# Remodelling a nanobody interface on a transposase zinc-ribbon protein

The target is a transposase zinc-ribbon domain-containing protein from Alphaproteobacteria; the chain shown may be only one domain of it. The binder is a nanobody, a single antibody domain that meets its target mainly through three loops, CDR1 to CDR3. Residues are numbered sequentially along each chain as shown.

Target sequence: MAADLSNPIFHDETAAREWVEARVWPNGPVCPHCKEQNRATLMQGKTTRAGLYQCNACRQPFTVTVGTLYERSKVPLHTWLAVTFLMMSSKNGMSALQISHMIGRPYKTVWFLCHRIRESIRDNAATPLRPELAS

Starting nanobody: EVQLVESGGGLVQAGGSLGLSCSASGLIFSLVVMGWYRQAPGKQREFVARIFIDDDTDYADTVKGRFTISRDNAKNTVYLQMNSLKPEDTAVYYCSSIDSLFRDYWGQGTLVTVSS

This is the structural model for those sequences.
């Protein structure tokens, strides 16, 4: 079966965020600042960025991306997920050029994302269960 | 919540065959790499086999030609067919999954004992 980008998490920012939230917060949002679970309100407003929570305990705002490789990135989360998915899809990997063609993003952008993802894997490769994926 | 449940372990004679399965819930199989690892008593956990999203496979050198990984995405199940079993294949076998966030999920393991 060939790798397939039809899943909305690879092209719809809301779907991507919700998918990440379900994985990172299986039991509801956890404030990264004070660690309180399920003590946050999703902010709703015309000028409020999507996925922004206000912690009811420490009153600091947060998104699911705080403390992750995606924090402060100008590249959409769905693009990060698509690049990571394609890098993991095959035994031999996929070049930044192939990924660039598949997702329709500039080669320079995809090359940078691939390098950041590989660095993240190497920095977290202390887990013996993933050393074969860090290369 | 992601759960991986292995089954099919047991006692088998050397030269025999055994099939393991791993049922998954809480994940979409087409978005993850699935694999099998094993841990013999007193040894470190080691890679056995994995199946990539495009269905390509990878095997540890010690099992190539004897073991086959496969999966059924409709049933959310991954399989390990083990042939020509040797006593050194005795271990607890773990099903594993890794997603695009590099989150690891593990089963509780199933014991395989190969007697001489």
């Amino acid at each position: 079966m060939a790798a397939d980008l039809s899943n909305p998490i690879f092209h719809d920012e809301t779907a991507a965020r919700e998918w990440v939230e379900a994985r990172v917060w299986p039991n509801g949002p956890v404030c990264p600042h004070c660690k309180e679970q399920n003590r946050a309100t999703l902010m709703q407003g015309k000028t409020t960025r999507a996925g922004l929570y206000q912690c009811n305990a420490c009153r600091q705002p947060f998104t699911v991306t705080v403390g992750t490789l995606y924090e402060r990135s100008k590249v959409p989360l769905h693009t990060w997920l698509a690049v990571t998915f394609l890098m993991m899809s095959s035994k031999n990997g996929m070049s930044a050029l192939q990924i660039s063609h598949m997702i329709g993003r500039p080669y320079k952008t995809v090359w940078f994302l691939c390098h950041r993802i590989r660095e993240s894997i190497r920095d977290n490769a202390a887990t013996p269960l993933r050393p074969e994926l860090a290369s | 919540e992601v759960q991986l449940v292995e089954s099919g372990g047991g006692l088998v004679q050397a030269g025999g065959s055994l099939g393991l399965s791993c049922s998954a819930s809480g994940l979409i199989f087409s978005l993850v790499v699935m694999g099998w690892y094993r841990q013999a008593p007193g040894k470190q956990r080691e890679f056995v086999a994995r199946i990539f999203i495009d269905d390509d496979t990878d095997y540890a050198d010690t099992v190539k030609g004897r073991f086959t990984i496969s999966r059924d995405n409709a049933k959310n199940t991954v399989y390990l067919q083990m042939n020509s079993l040797k006593p050194e294949d005795t271990a607890v076998y773990y099903c594993s999954s890794i997603d695009s966030l590099f989150r690891d999920y593990w089963g509780q393991g199933t014991l395989v004992t190969v007697s001489s």

The site is built mostly from helices. Phe10, Trp19, Val20, Phe85, Met88, Ile117 and Ile121 of the target give it a greasy centre, while Arg23, Lys91, Arg130 and Glu132 bring charge. In the starting model, CDR2 lay along target residues Ser89 to Lys91 and CDR3 covered the centre.

Structures and outcomes alike come from a prediction model; no assay was run. Each mutant was compared with the reference, meaning the best design so far, and replaced it only if predicted to bind better.

## 1. p.Ile53Met and p.Asp54Leu

Under the double mutant p.Ile53Met and p.Asp54Leu, interaction with the target was predicted to be favoured, and it became the reference. Both edits sit in CDR2. Ile53 had packed on target Phe85 and Ser89; Met53 kept those contacts and added Met88. Asp54 had packed on Ser90 and paired backbone to backbone with Met1 and Ser89. Leu54 kept only the Ser89 pairing, but packed on Ala2, Ala3, Ser89 and Ser90. A nonpolar side chain probably suits the two alanines better than a charged one, though the edits were not separated.

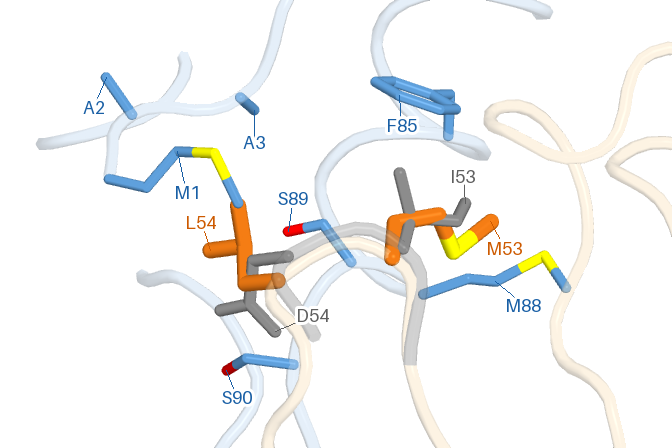
Close-up of p.Ile53Met and p.Asp54Leu, with the old side chains gray, the new ones orange and target residues, including Phe85, Met88 and Ser89, blue. Here and below, any dashes link polar atoms that lie close in one sampled model; only those that persist from model to model count as bonds in the text.

## 2. p.Asp56Tyr and p.Ser100Asn

With p.Asp56Tyr and p.Ser100Asn, binding was predicted to come out far weaker than for the reference, which stayed in place. In the reference, Asp56 of CDR2 packed on target Ser90 and Lys91, and its side chain hydrogen-bonded to the Lys91 backbone. Ser100 of CDR3 packed on Thr84. The mutant could not be placed with confidence, so its new contacts are unknown. Losing a negative charge beside Lys91 may have hurt, but the pair leaves the blame unassigned.

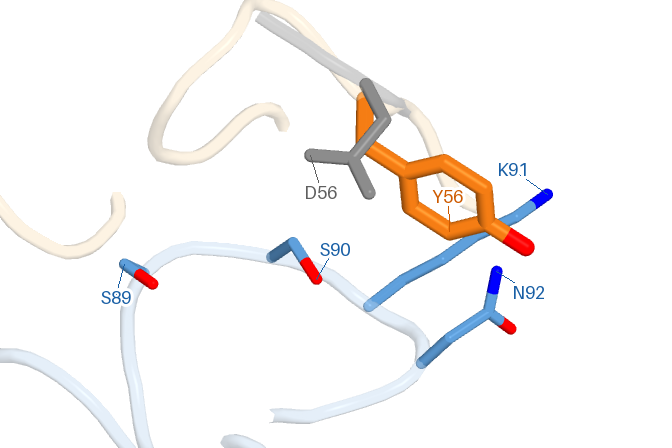
Close-up of p.Asp56Tyr, laid onto the earlier design's pose, near target Ser89, Ser90, Lys91 and Asn92.

## 3. p.Ser100Leu

With p.Ser100Leu, the association of this binder with the target was predicted to improve, and the mutant became the reference. Ser100, in CDR3, had reached only target Thr84. Leu100 packed on Phe10, Trp19, Thr84 and Phe85. The likely reason is that a larger, nonpolar side chain fills space among aromatic residues that serine left open. Some backbone pairing between Met53 and Ser89 was lost in the model, evidently at an acceptable price.

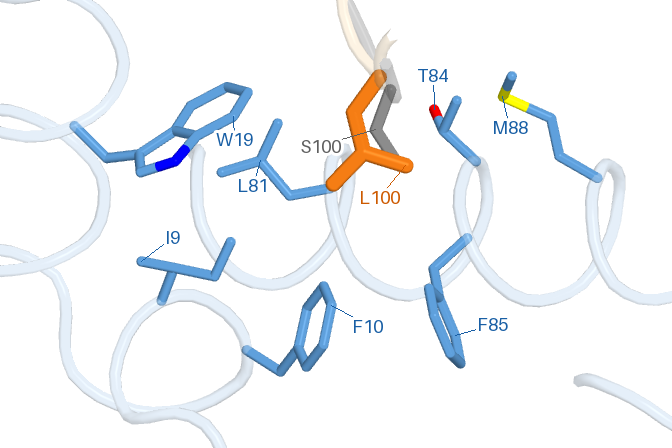
Close-up of p.Ser100Leu among target residues including Phe10, Trp19, Thr84 and Phe85.

## 4. p.Ser97Asn and p.Asp99Ile

The predicted outcome for p.Ser97Asn and p.Asp99Ile, with the reference as the point of comparison, was a heavy loss, and neither edit was kept. Both positions are in CDR3. Ser97 had used its backbone to hydrogen-bond to target Arg130, while Asp99 made only marginal contact with Arg23 and Met88. No trustworthy placement emerged for the mutant. Removing a negative charge near Arg23 is one possible cause, but the old contacts were too slight to explain so large a drop.

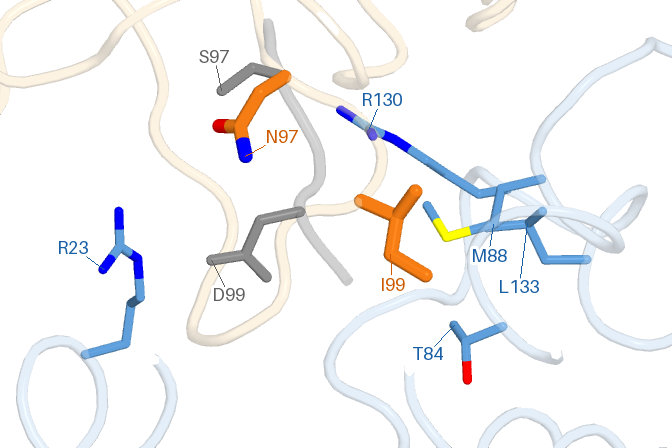
Close-up of p.Ser97Asn and p.Asp99Ile, laid onto the earlier design's pose, near target Arg23, Met88 and Arg130.

## 5. p.Thr57Pro and p.Asp58Tyr

Swapped into the reference, p.Thr57Pro and p.Asp58Tyr were not predicted to alter binding appreciably, so the reference stood. At the end of CDR2, residue 57 grazed target Lys91 both before and after. Asp58 had packed on Lys91; Tyr58 did too, and added Glu132. Elsewhere, Met53 regained its contacts with Ser89, while Ser96 and Ser97 lost hydrogen bonds to Arg130. These changes may simply have offset one another.

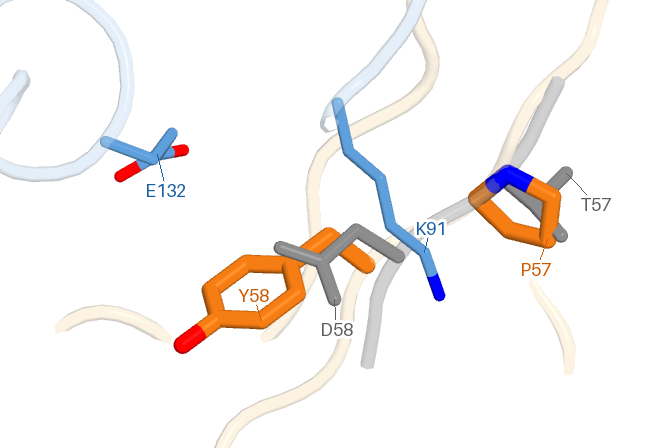
Close-up of p.Thr57Pro and p.Asp58Tyr beside target Lys91 and Glu132.

## 6. p.Arg50Lys and p.Asp56Tyr

Under the mutant carrying p.Arg50Lys and p.Asp56Tyr, interaction with the target was predicted to be disfavoured, and the reference was retained. Lys50 preserved what Arg50 had done in CDR2, packing on target Glu132 and forming a salt bridge with it. Tyr56 kept Ser90 but gave up both the packing on Lys91 and the side-chain hydrogen bond to its backbone. The visible damage is therefore at position 56, where tyrosine lacks aspartate's negative charge, although the model cannot fully clear Lys50.

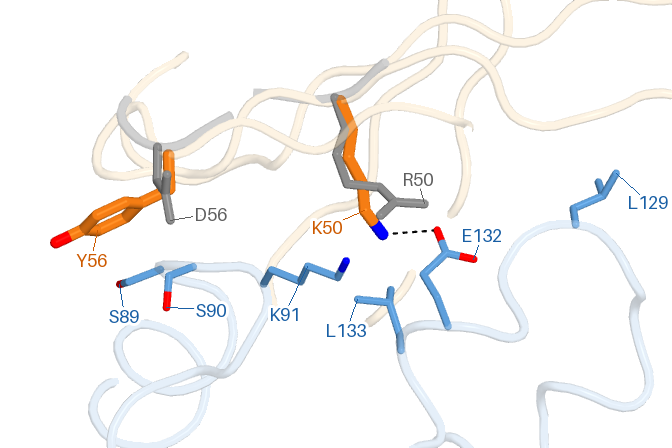
Close-up of p.Arg50Lys and p.Asp56Tyr near target residues including Ser90, Lys91 and Glu132.

## 7. p.Asp58Leu

With p.Asp58Leu, binding was predicted to come out about equal to that of the reference, which was left unchanged. Both Asp58 and Leu58 packed on target Lys91 from the edge of CDR2. Lysine offers a carbon chain as well as a charge, which may be why a nonpolar neighbour was acceptable. Hydrogen bonds from Ser96 and Ser97 to Arg130 disappeared here too, without a clear predicted cost.

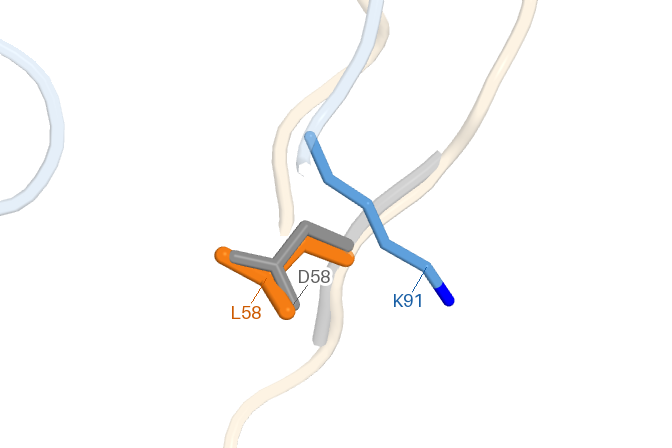
Close-up of p.Asp58Leu beside target Lys91.

## 8. p.Ile98Leu

With p.Ile98Leu, the association of this binder with the target was predicted to hold at about the same level, and the edit was not carried forward. Residue 98 lies in CDR3 and packed on target Met88 and Arg130 in either form. The two side chains are equally greasy and similar in size, so the result is unsurprising. The model did lose Phe102's contact with Leu133 and Trp106's with Leu129.

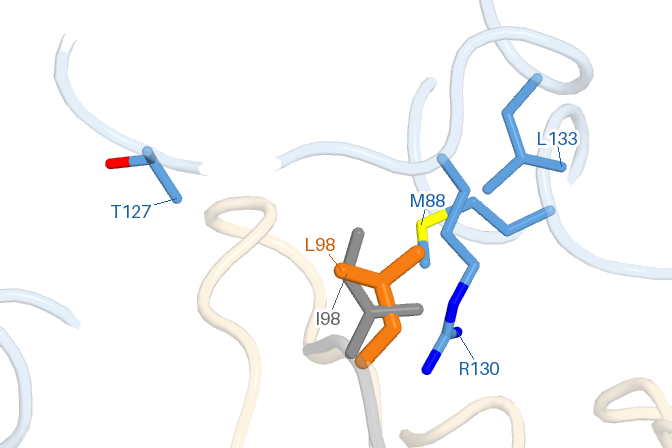
Close-up of p.Ile98Leu near target Met88, Thr127, Arg130 and Leu133.

## 9. p.Ile98Val

The predicted outcome for p.Ile98Val, with the reference as the point of comparison, was a wash, so Ile98 remained. Valine is slightly smaller than isoleucine, yet still packed on target Met88 and Arg130. Nearby, Asp104 lost its salt bridge with Arg130. This position probably needs a modest nonpolar side chain more than one exact shape.

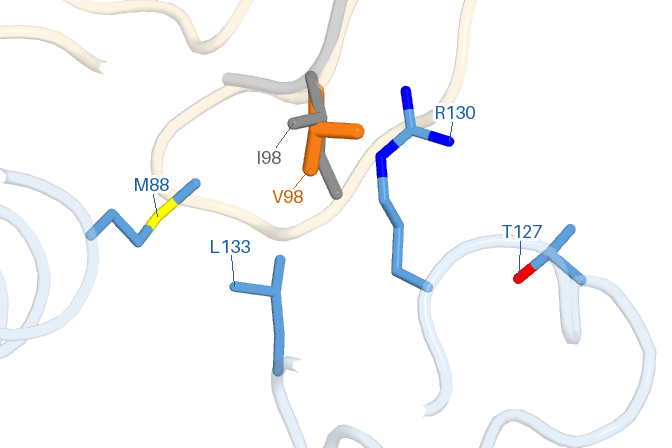
Close-up of p.Ile98Val near target Met88, Thr127, Arg130 and Leu133.

## 10. p.Leu100Phe and p.Arg103His

Swapped into the reference, p.Leu100Phe and p.Arg103His were predicted to impair binding to the target severely, and both were dropped. Phe100 kept all of Leu100's contacts and added Ile9, Leu81 and Met88. His103 packed on Arg23, which Arg103 had only grazed. Against that, Tyr37 lost its hydrogen bond to the Leu129 backbone, and Arg50 no longer packed on Glu132. Phenylalanine may be too bulky here, but the contact list does not account for the size of the loss.

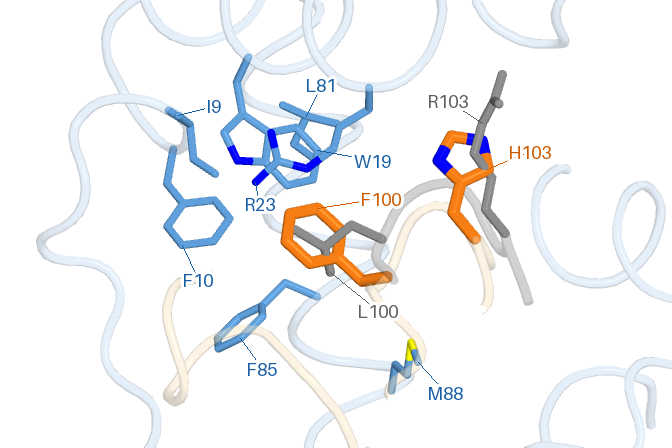
Close-up of p.Leu100Phe and p.Arg103His among target residues including Phe10, Trp19, Arg23 and Phe85.

## 11. p.Leu31Arg

Under the p.Leu31Arg mutant, interaction with the target was predicted to be strongly disfavoured, and Leu31 stayed. In CDR1, Leu31 had packed on target Phe10 and Phe85. Arg31 left both, packing on Ile9 and hydrogen-bonding to Asn7 instead. One new polar contact probably did not repay placing a positive charge beside a greasy, aromatic surface.

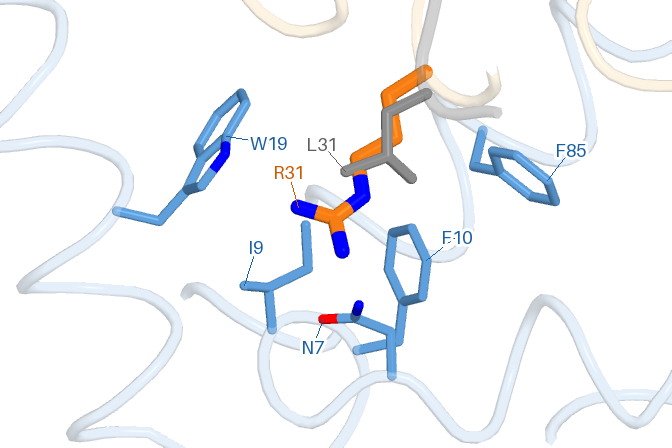
Close-up of p.Leu31Arg near target residues including Asn7, Ile9, Phe10 and Phe85.

## 12. p.Phe52Trp and p.Asp104Lys

With p.Phe52Trp and p.Asp104Lys, binding was predicted to come out about equal to that of the reference, which was not replaced. Trp52, in CDR2, kept Phe52's packing on target Ser89, Ser90 and Lys91 and extended it to Met88 and Leu133. In CDR3, Asp104 had formed a salt bridge with Arg130; Lys104, now carrying the same charge as that arginine, contacted Thr127 instead. Added packing may have balanced the lost salt bridge, but the pair does not prove it.

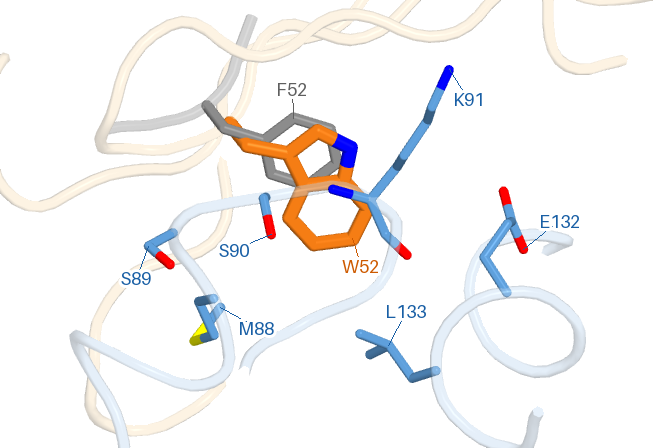
Close-up of p.Phe52Trp near target residues including Met88, Ser89, Lys91 and Leu133.

## 13. p.Leu101Phe

With p.Leu101Phe, the association of this binder with the target was predicted to deteriorate, and Leu101 was retained. This CDR3 leucine packed on target Trp19, Val20 and Tyr70. Phe101 held on to Trp19 and Val20 and gained Val24, but lost Tyr70. The new side chain is just as nonpolar, so its greater bulk is the likelier problem.

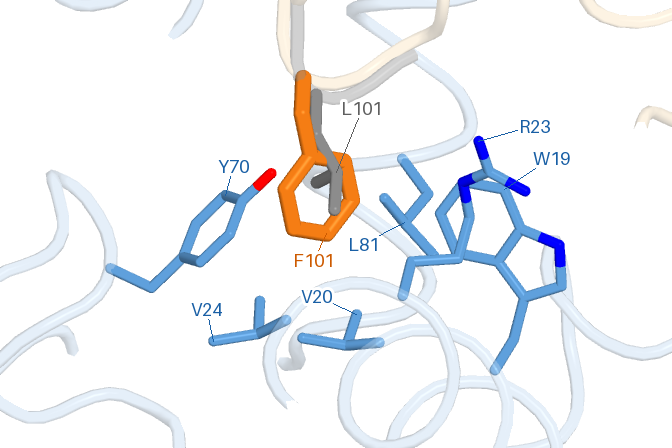
Close-up of p.Leu101Phe near target residues including Trp19, Val20, Val24 and Tyr70.

## 14. p.Leu101Glu

The predicted outcome for p.Leu101Glu, with the reference as the point of comparison, was a large loss, and the edit went no further. Glu101 still packed on target Trp19 and Tyr70, and even hydrogen-bonded to Tyr70, but it lost Val20. Burying a negative charge against this mostly nonpolar surface is probably costly, and one hydrogen bond did not make up for it.

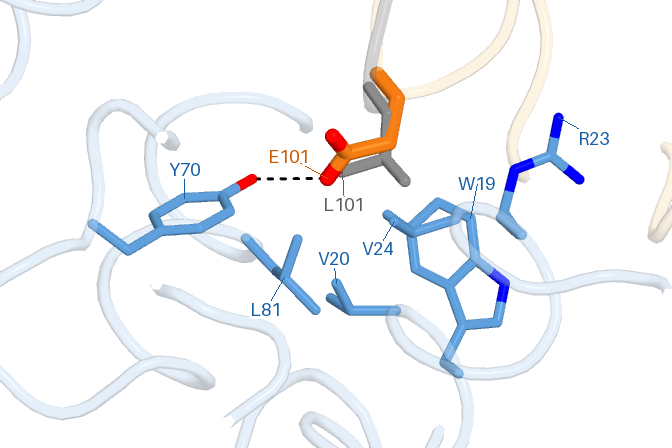
Close-up of p.Leu101Glu near target residues including Trp19, Val20 and Tyr70.

## 15. p.Phe52Tyr and p.Leu100Gln

Swapped into the reference, p.Phe52Tyr and p.Leu100Gln were predicted to impair binding to the target, and neither was adopted. Tyr52 kept target Ser90 and Lys91 but lost Ser89. Gln100 kept Trp19 and Phe85, lost Phe10 and Thr84, and gained a side-chain hydrogen bond to the Phe85 backbone. A polar side chain is probably a poor exchange for leucine in this aromatic setting, though Tyr52 may share the blame.

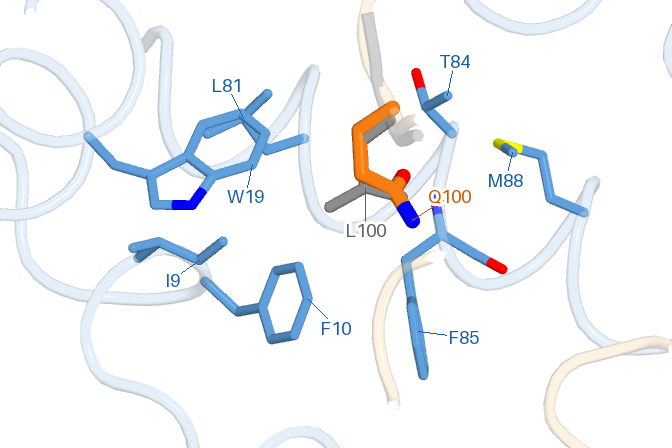
Close-up of p.Leu100Gln among target residues including Phe10, Trp19, Thr84 and Phe85.

## 16. p.Ser96His

Under the p.Ser96His mutant, interaction with the target was predicted to be essentially unaffected, so the reference kept its serine. Ser96, at the start of CDR3, had hydrogen-bonded to target Arg130; His96 merely grazed Leu129. The model also lost Arg50's salt bridge with Glu132. The contacts alone do not explain why so little changed.

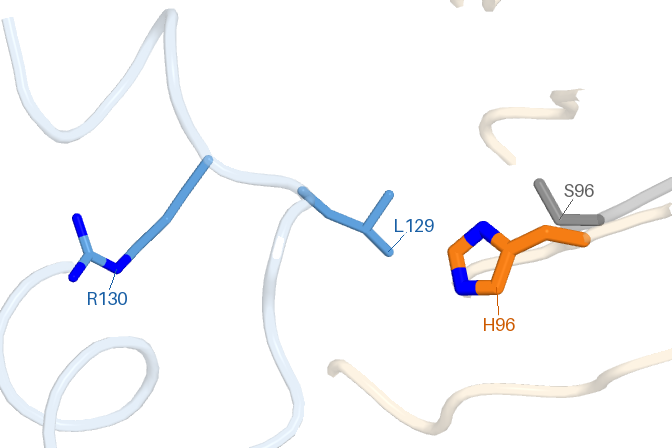
Close-up of p.Ser96His near target Leu129 and Arg130.

## 17. p.Leu31Thr and p.Leu54Asn

With p.Leu31Thr and p.Leu54Asn, binding was predicted to come out stronger than for the reference, and the double mutant took its place. Thr31 still packed on target Phe10 and Phe85 from CDR1. In CDR2, Asn54 gave up Leu54's contact with Ala3, but kept the backbone pairing and packing with Ser89 and added Ser90. A polar side chain plausibly suits those serines. Met53 also regained its Ser89 contacts, and the share owed to each edit is unknown.

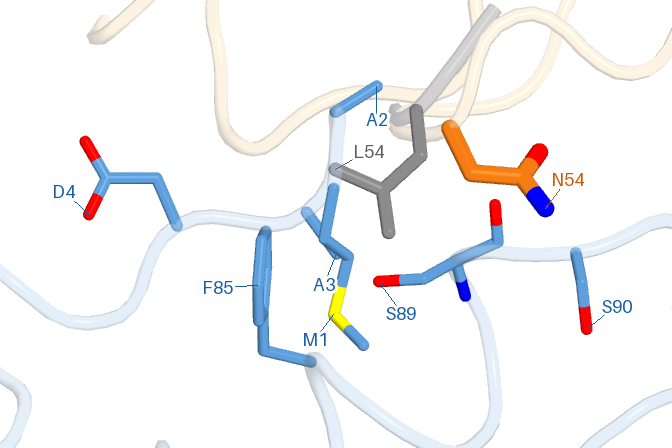
Close-up of p.Leu54Asn near target residues including Ala3, Phe85, Ser89 and Ser90.

## 18. p.Leu27Ala and p.Phe102Ser

With p.Leu27Ala and p.Phe102Ser, the association of this binder with the target was predicted to deteriorate badly, and the reference stood. Leu27 of CDR1 had only brushed target Arg23, and Ala27 had no steady contact. Phe102 of CDR3 had packed on Thr84, Met88, Ile117, Ile121 and Arg130; Ser102 left only faint contacts. The binder shifted, and Thr31 lost Phe10 and Phe85. Loss of the large aromatic side chain is the likelier cause, although the edits were not tested apart.

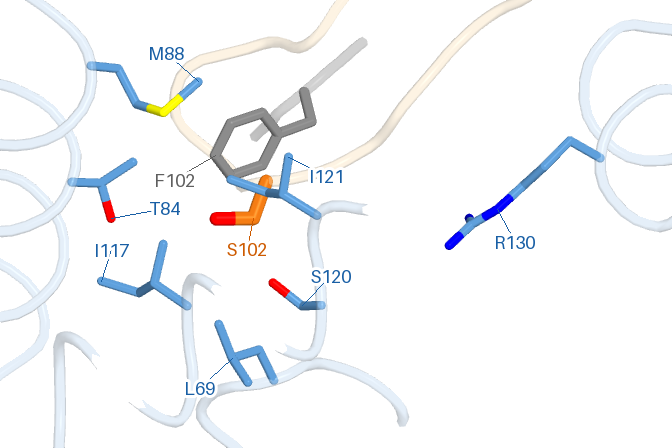
Close-up of p.Phe102Ser near target residues including Thr84, Met88, Ile117 and Ile121.

## The final design

The best design overall was the mutant from trial 17. It differs from the starting nanobody by p.Leu31Thr, p.Ile53Met, p.Asp54Asn and p.Ser100Leu, and is predicted to bind far better.

Final nanobody: EVQLVESGGGLVQAGGSLGLSCSASGLIFSTVVMGWYRQAPGKQREFVARIFMNDDTDYADTVKGRFTISRDNAKNTVYLQMNSLKPEDTAVYYCSSIDLLFRDYWGQGTLVTVSS

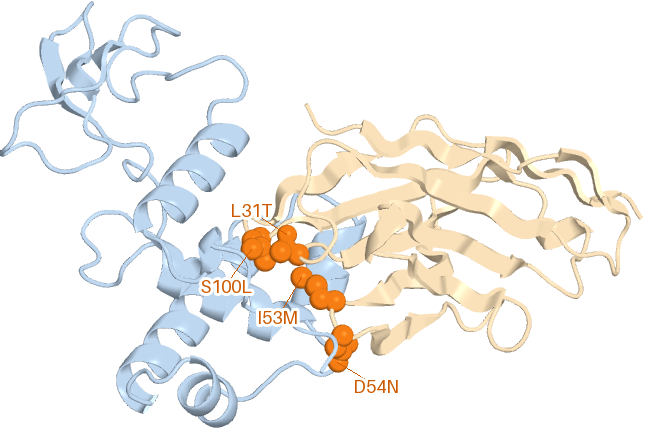
The whole final complex, with the target pale blue, the binder pale orange and the side chains that differ from the start shown as orange spheres.

## What this target wants from a binder

The predictions favor a CDR3 that fills the greasy centre with nonpolar side chains of the right size. Leucine at 100 is the best-supported choice, since it improved on serine by itself; glutamine and phenylalanine there fell in losing pairs. Leucine also suits 101, where phenylalanine was worse and glutamate much worse, each tested alone. Phe102 appears to be an anchor over Thr84, Met88, Ile117 and Ile121, with the caveat that its replacement came with a second edit. Position 98 accepts isoleucine, leucine or valine.

In CDR2, the predictions favor methionine at 53 and a residue at 54 that keeps the backbone pairing with Ser89. Asparagine is the current choice at 54, but both positions changed only in pairs. Aspartate at 56 is worth keeping beside Lys91, because tyrosine appeared in two losing pairs. Position 58 is more forgiving.

In CDR1, residue 31 should stay small or nonpolar enough to rest against Phe10 and Phe85; arginine was strongly disfavoured. Above all, the predictions advise against putting charge into the greasy centre, or adding bulk there merely to gain contacts. Hydrogen bonds from Ser96 and Ser97 to Arg130 seem less critical, since several mutants lost them with little predicted change.